Designing a minibinder against ribosomal protein uL6

A lysine on one of the target's strands sits where a helix and a strand of the binder meet, with aromatic side chains resting against it. The target is a eukaryotic protein containing the alpha-beta domain of large ribosomal subunit protein uL6, and the binder has 63 residues. Nothing here was assayed: every structure and every effect on binding is a model's prediction.

Target sequence: MKYIHSQELLEIPEGVKVAIKSRVVTVEGPRGKLVKDLSHLAVNFTVPKKNTISIEIHHGVRKNVATLRTVRTIINNLIIGVTKGFKYKMRYVYAHFPINVNVSKSAETDLFEVEIRNFVGEKLVRRVVMQPGVEVDVSTAQKDELVLSGNDLQNVSQSAADIQQICRVRNKDIRKFLDGLYVSEKGNIVQDE

Starting binder: GKRALSEIFNTEELEELIQQLIEEAGDGDGDDEDIEEILSYIAFLLDILEDDDDDNILVIFNN

Co-folded model of the target and the binder:
């Protein structure tokens, strides 16, 4: 019987600092620093060779390839975040009532806020607070587009999801109404040259 | 001056590394960029270090 995935390897690119203490991962690169607590996952980390992290299951814990791959992906996304960043583009979709989107930044919390008006003609104003480190801009180059950016993929994707979820039609058959804001593109802030 | 590191440390070993980096920066025969790099490593490591923790710490600097 053959064991296929006893470990996952992750190479650390040039210009990146990584530290792992008690399954708390800290990654620093040109764009900044991110910290991620993985203590809820039963994995260990070793250095099998230069600039390489081995992700392994805790001694005595049942092996789970999906967990190893998830941890590898999480850390890799931290590295991409501090080197290139993440940028999500969202498009407004509406049949009759153009969606009005306003963006502001709270001086008290230092968090961006998105205000959505005229959703399906409603007078209700819908407000969403962005996750920490997530910036938002209304696109000037593309009509009906909102751009979210940040270093932390989890925060950018959650912020996009919050915007998409707040645009639900109340007290109506949602199968008949497709109006809303939807992620149209997922990319990076820094483009490869 | 580039500094590369791929090791696992205990708290005492990490403190010794930090002290070595402080001395290297203080003896300052390098250019400004080399010293700034050393100071950035020190700042990164100090943020990781805790008062009474004796856990092992994986550190990779790919420069």
């Amino acid at each position: 019987m053959k064991y296929i995935h006893s470990q996952e390897l992750l190479e650390i690119p040039e210009g990146v600092k990584v530290a792992i203490k008690s399954r708390v991962v800290t990654v620093e690169g040109p764009r900044g620093k991110l910290v991620k607590d993985l203590s809820h996952l039963a994995v260990n980390f070793t250095v099998p060779k230069k600039n390489t992290i081995s992700i392994e299951i805790h001694h005595g814990v049942r092996k789970n390839v999906a967990t190893l791959r998830t941890v590898r992906t999480i850390i890799n996304n931290l590295i991409i975040g501090v080197t290139k960043g993440f940028k999500y583009k969202m498009r407004y979709v509406y049949a009759h009532f153009p969606i009005n989107v306003n963006v502001s930044k709270s001086a008290e919390t230092d968090l961006f806020e998105v205000e959505i008006r005229n959703f399906v003609g409603e007078k209700l104003v819908r407000r969403v607070v962005m996750q920490p480190g997530v910036e938002v801009d209304v696109s000037t180059a593309q009509k009906d587009e909102l751009v979210l950016s940040g270093n932390d993929l989890q925060n950018v994707s959650q912020s996009a999801a919050d915007i998409q979820q707040i645009c639900r039609v109340r007290n109506k058959d949602i199968r008949k109404f497709l109006d809303g804001l939807y992620v149209s593109e997922k990319g990076n802030i820094v483009q490869d040259e | 001056g580039k500094r590369a590191l791929s090791e696992i440390f205990n708290t005492e070993e990490l403190e010794e590394l930090i002290q070595q980096l402080i001395e290297e920066a203080g003896d300052g025969d390098g250019d400004d960029e080399d010293i700034e790099e050393i100071l950035s490593y020190i700042a990164f490591l100090l943020d990781i270090l805790e008062d009474d923790d004796d856990d092992n710490i994986l550190v990779i600097f790919n420069n």

That lysine is the target's Lys17. The binder's second strand runs alongside target residues 15 to 20, making backbone hydrogen bonds, while its Leu58 and Ile60 pack against hydrophobic side chains nearby. Its second helix lies across the face of the target's sheet, and its first strand reaches the loop around the target's Asn51. Each mutant is made from, and compared with, the best design so far, called the template.

1. Would Ser6Ile be predicted to mature affinity? Result: No, predicted affinity erodes sharply. In the binder's first strand, Ser6 rests against the target's Lys50 and hydrogen-bonds to Asn51, including its backbone. The mutant cannot be placed on the target with confidence. Isoleucine is bulkier and lacks a hydroxyl, which probably makes it a poor match for this polar loop.

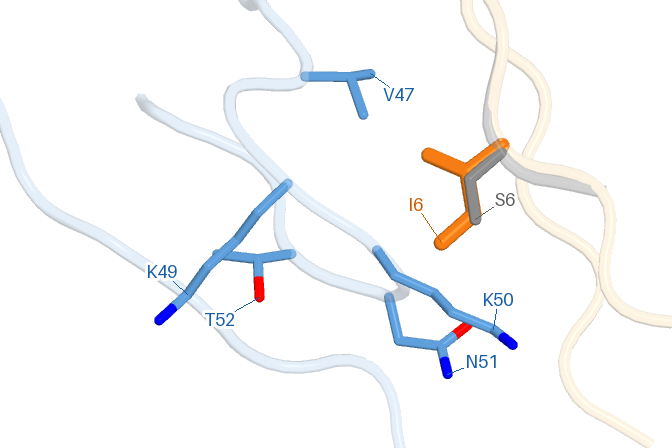
Ser6Ile near the target's Lys50 and Asn51, with the old side chain in gray, the new one in orange and target residues in blue. Only one of the repeated predictions is pictured each time, with dashes for its possible hydrogen bonds; the text counts only contacts that most of the models share.

2. What is the predicted impact of Phe44Ile on binding strength? Result: Predicted binding strength decreases greatly. From the binder's second helix, Phe44 spreads over the target's Lys17, Val18, Ala19, Thr26 and Glu28. With isoleucine, no reliable binding arrangement emerges. A shorter, branched side chain presumably cannot cover the sheet as a flat ring does.

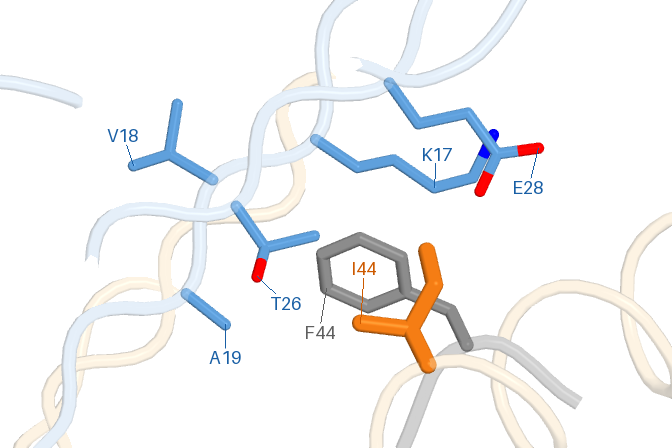
Phe44Ile beside the target's Lys17, Val18, Ala19, Thr26 and Glu28.

3. Is the Ile22Val/Asn62Ala mutant predicted to bind more strongly? Result: No, it appears comparable, so the template stays. Binder position 22, in the first helix, has no lasting target contact either way. In the second strand, Asn62 hydrogen-bonds to the backbone of the target's Ile12 and Pro13 and packs against Pro13, Glu14 and Asn51. Alanine trades these for contact with Ile12 but keeps the backbone bonds to Gly15 and Val16, suggesting that the amide side chain is dispensable.

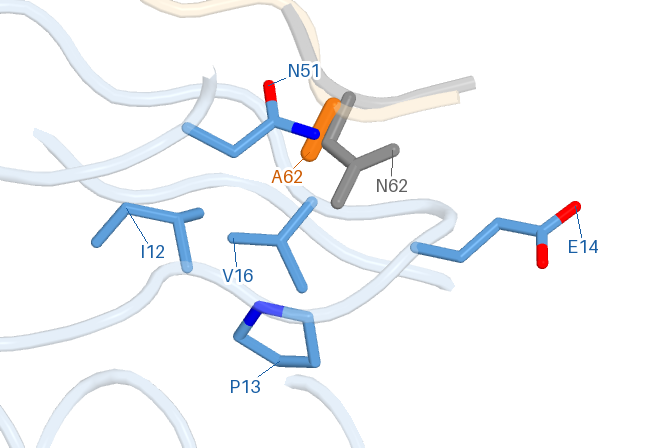
Asn62Ala among the target's Ile12, Pro13, Glu14, Val16 and Asn51.

4. Say we engineer Glu7Lys into the binder: is the prediction gain, loss or no real change? Result: A predicted gain, and this mutant becomes the template. Both side chains at this first-strand position only graze the target's Val47. Elsewhere, the binder's Asp55 comes to rest against the target's Lys21. Reversing a charge on so acidic a binder may ease internal repulsion, but the local contacts do not explain the gain.

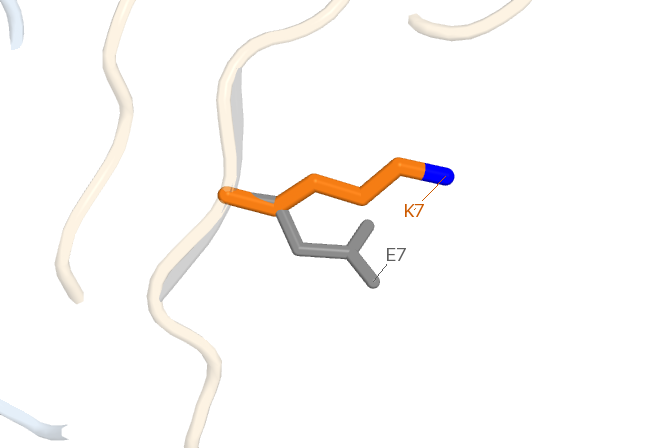
Glu7Lys, with no target residue close enough to be drawn.

5. Would Asp47Glu count as an affinity-maturing change in the model? Result: No, predicted affinity stays flat, and Asp47 remains. On the binder's second helix, either acid forms a salt bridge with the target's Lys33. The flexible lysine can probably accommodate the extra methylene.

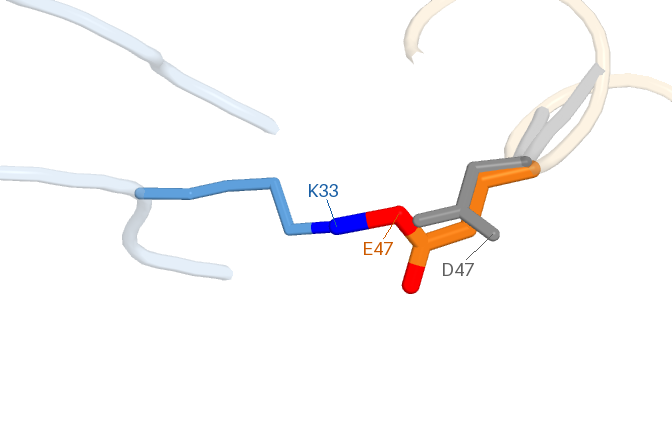
Asp47Glu opposite the target's Lys33.

6. How is Asp53Trp/Asn62Leu expected to affect binding strength? Result: Expected binding strength falls steeply. The binder's Asp53 lies in a loop that brushes the target's Lys21, while Asn62 bonds to the target backbone at Ile12 and Pro13. The mutant's position on the target is too uncertain to read contacts from. Both replacements put larger hydrophobic groups in polar surroundings, and either or both could be responsible.

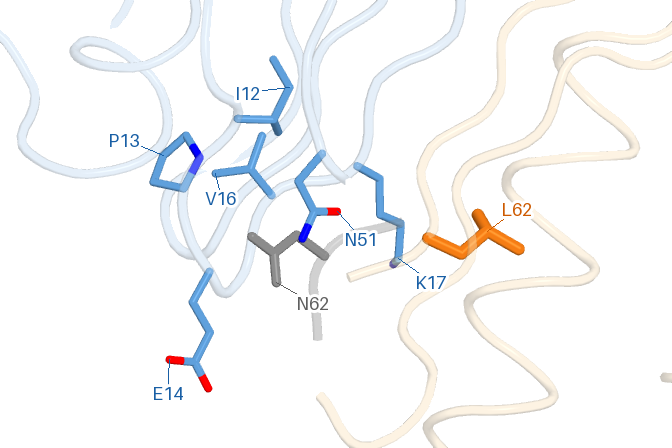
Asn62Leu, laid onto the earlier design's pose, near the target's Ile12, Pro13, Glu14 and Asn51.

7. Is the Asp55Gln mutant predicted to hold the target more tightly? Result: No, it looks comparable and is not kept. In the binder loop before the second strand, glutamine packs against the target's Lys21 and hydrogen-bonds to Ser22, just as aspartate does. A neutral polar group seems to serve as well as a charge here.

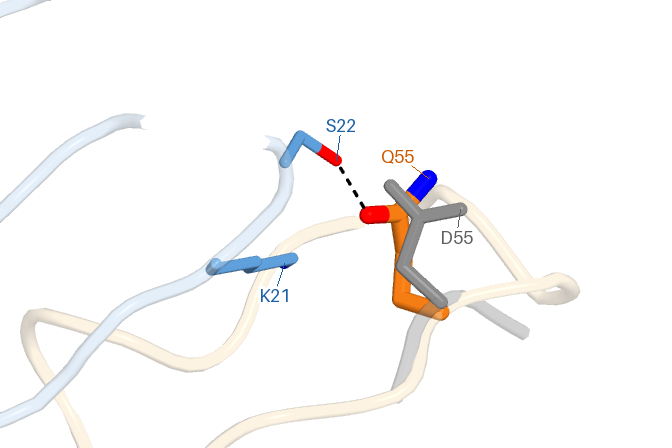
Asp55Gln beside the target's Lys21 and Ser22.

8. Suppose we introduce Asn62Phe: does the model expect gain, loss or no real change? Result: A predicted loss. The ring still packs against the target's Pro13, Glu14 and Asn51, and the strand pairing survives, but the hydrogen bonds to Ile12 and Pro13 go. The binder's Ser40 also loses its bond to the target's Lys17, and binder Asp54 takes over from Asp55 at the target's Lys21 and Ser22. Since alanine gives up the same Ile12 and Pro13 bonds without apparent cost, bulk that shifts the binder is the likelier cause.

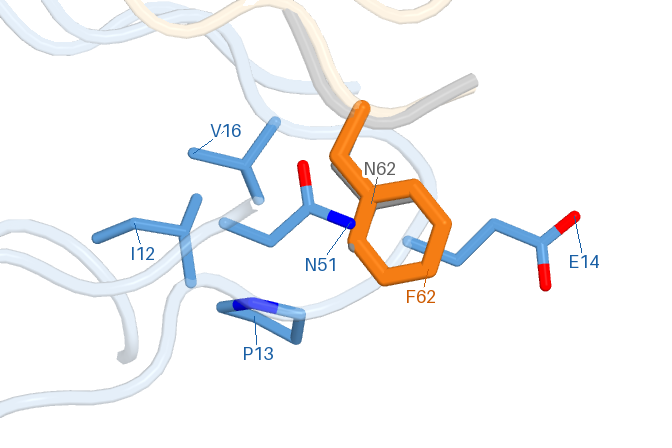
Asn62Phe among the target's Ile12, Pro13, Glu14, Val16 and Asn51.

9. Would Ile8Leu/Asp47Pro be expected to mature affinity? Result: No, computed affinity stays level, and the template is unchanged. In the binder's first strand, Leu8 packs against the target's Val47, where Ile8 only skims residues 45 to 47. In the second helix, Pro47 gives up the salt bridge to the target's Lys33. Binder Ile48 and Asp55 also lose packing against the target's Thr26 and Lys21, respectively. The salt bridge looks expendable, although the leucine could be offsetting its loss.

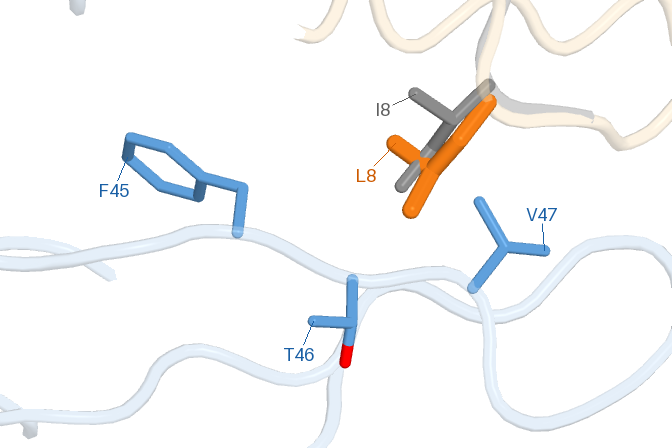
Ile8Leu beside the target's Phe45, Thr46 and Val47.

10. What does Ile57Met/Phe61Tyr do to modelled binding strength? Result: Modelled binding strength decreases drastically. Both positions lie in the binder's second strand, where Ile57 packs against the target's Lys21 and Phe61 against Lys17. No trustworthy complex is obtained for the mutant. Methionine lacks the branching that favors a strand, and tyrosine adds a hydroxyl that needs room and a partner, but their effects cannot be separated.

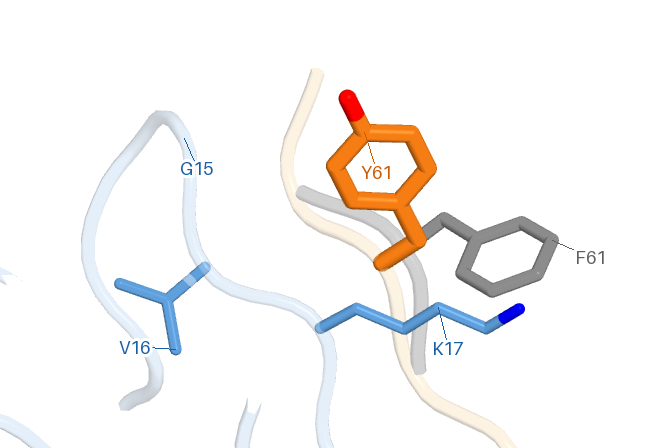
Phe61Tyr near the target's Gly15, Val16 and Lys17.

11. Is the Leu46Arg/Asn62Ala mutant predicted to bind more strongly? Result: Yes, it appears to, and both replacements join Lys7 in the template. Binder position 46, in the second helix, makes no persistent target contact as leucine or arginine. Ala62 again packs against the target's Ile12 and keeps the backbone bonds to Gly15 and Val16. Alanine brought no gain alongside Val22, so arginine may be helping, perhaps through the binder's charge balance. Neither is tested alone, however, and the contacts leave the gain unexplained.

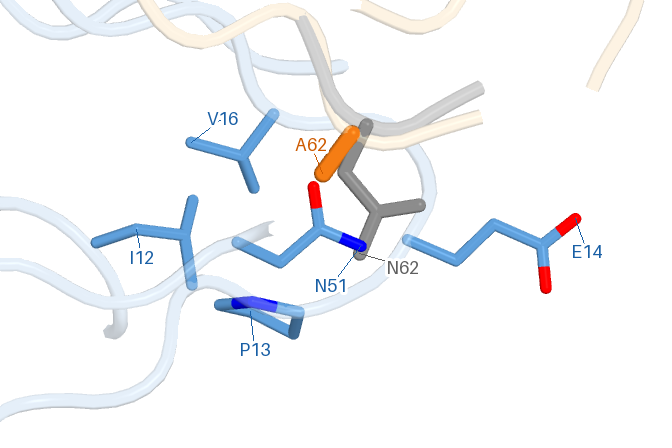
Asn62Ala with the target's Ile12, Pro13, Glu14, Val16 and Asn51.

12. Say we build in Asp53Ser/Asn56Pro: predicted gain, loss or no real change? Result: A predicted gain, and both replacements are carried forward. In this template, the binder's Asp53 packs against the target's Lys21 and forms a salt bridge with it. After the change, Ser53 bonds to that lysine through its backbone, binder Asp51 takes up the salt bridge, and binder Ile48 releases its backbone bond to it. Pro56, like the asparagine before it, only brushes the target. Proline may stiffen the loop in a shape that suits the lysine, though the credit belongs to the pair.

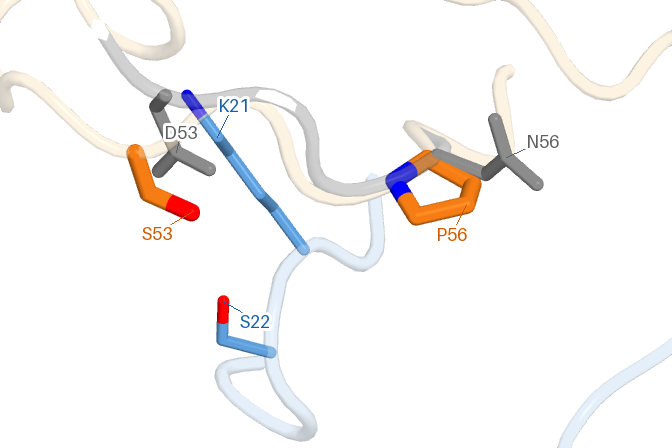
Asp53Ser/Asn56Pro beside the target's Lys21 and Ser22.

13. Would Ala4Ser mature affinity, according to the model? Result: No, predicted affinity is essentially flat, so Ala4 stays. Near the binder's N-terminus, alanine makes no stable target contact, and serine only grazes the target's Lys50 and Asn51. Binder Asp55 loses its packing against the target's Lys21. The new hydroxyl is probably too peripheral to matter.

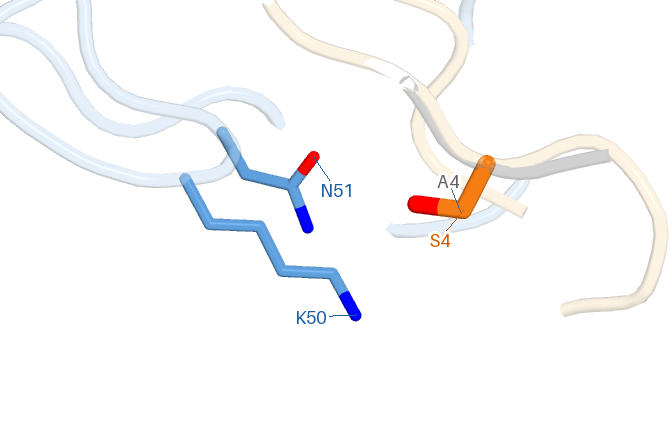
Ala4Ser near the target's Lys50 and Asn51.

14. What impact is Ala4Ser/Glu23Arg predicted to have on binding strength? Result: Predicted binding strength is about the same, and neither replacement is kept. The binder's Ser4 again skims the target's Lys50 and Asn51, while position 23 in the first helix has no regular contact with either side chain. Adding positive charge to the binder thus seems not to help everywhere.

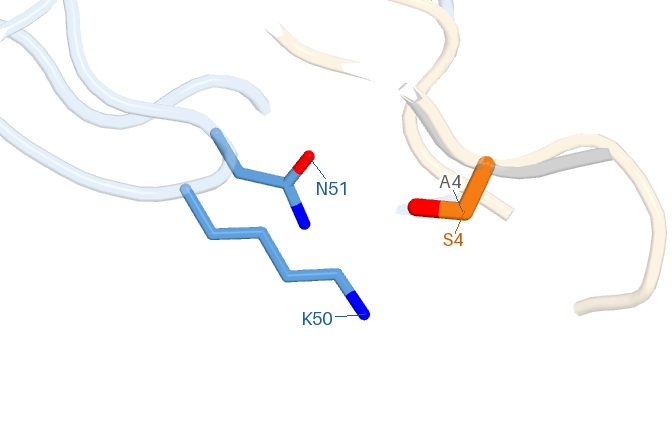
Ala4Ser alongside the target's Lys50 and Asn51.

15. Is the Tyr41Asn mutant predicted to be a stronger binder? Result: No, it appears comparable, and Tyr41 stays. On the binder's second helix, tyrosine packs against the target's Lys17, whereas asparagine hydrogen-bonds to it. Binder Asp55 also slips off the target's Lys21. A lysine offers both a hydrocarbon stem and a charged tip, so one interaction can plausibly stand in for the other.

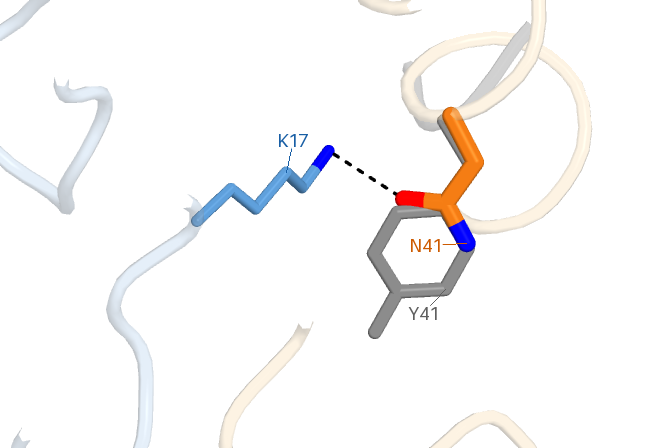
Tyr41Asn next to the target's Lys17.

16. Suppose we make Phe44Leu/Pro56Gly: is gain, loss or no real change expected? Result: A large predicted loss. The binder's Leu44 keeps contact with the target's Lys17 and Thr26 but no longer reaches Val18, Ala19 or Glu28. With glycine in the binder loop, the Asp51 salt bridge and Ser53 bond to the target's Lys21 give way to backbone bonds from binder Ile48 and Asp51. Losing the ring fits the earlier isoleucine result, but a looser loop may share the blame.

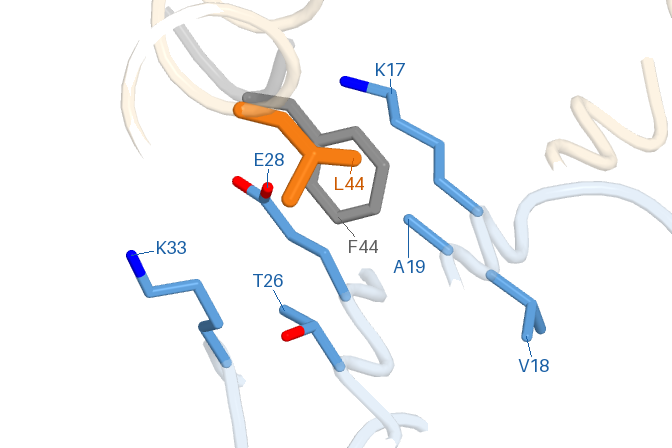
Phe44Leu near the target's Lys17, Val18, Ala19, Thr26 and Glu28.

The best design overall is mutant 12, which carries Glu7Lys/Leu46Arg/Asp53Ser/Asn56Pro/Asn62Ala. It is predicted to bind far better than the starting design, and its interface is modelled with confidence.

Final binder: GKRALSKIFNTEELEELIQQLIEEAGDGDGDDEDIEEILSYIAFLRDILEDDSDDPILVIFAN

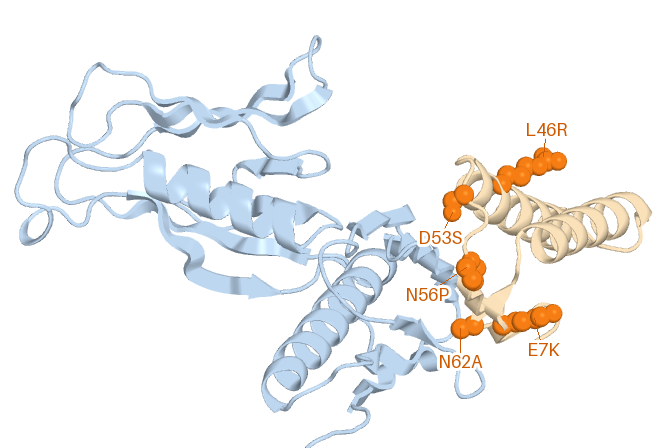
The whole final complex, with the target in pale blue, the binder in pale orange and side chains that differ from the start as orange spheres.

The predictions favor a binder that pairs a strand with target residues 15 to 20, supported by hydrophobic Leu58 and Ile60, although those two were never varied. They favor a flat aromatic ring at binder position 44 and a small hydrogen-bonding side chain at 6. Around the target's Lys21, they prefer a loop with Ser53 and Pro56, in which Asp51 supplies the salt bridge. Lys7 is favored, as is Arg46 together with Ala62, for reasons the contacts leave open. Binder positions 4, 41, 47 and 55 tolerate the alternatives tried. The predictions argue against isoleucine at 6, aliphatic substitutes for Phe44, bulky hydrophobic groups at 62, and exchanging Ile57 and Phe61 together for methionine and tyrosine.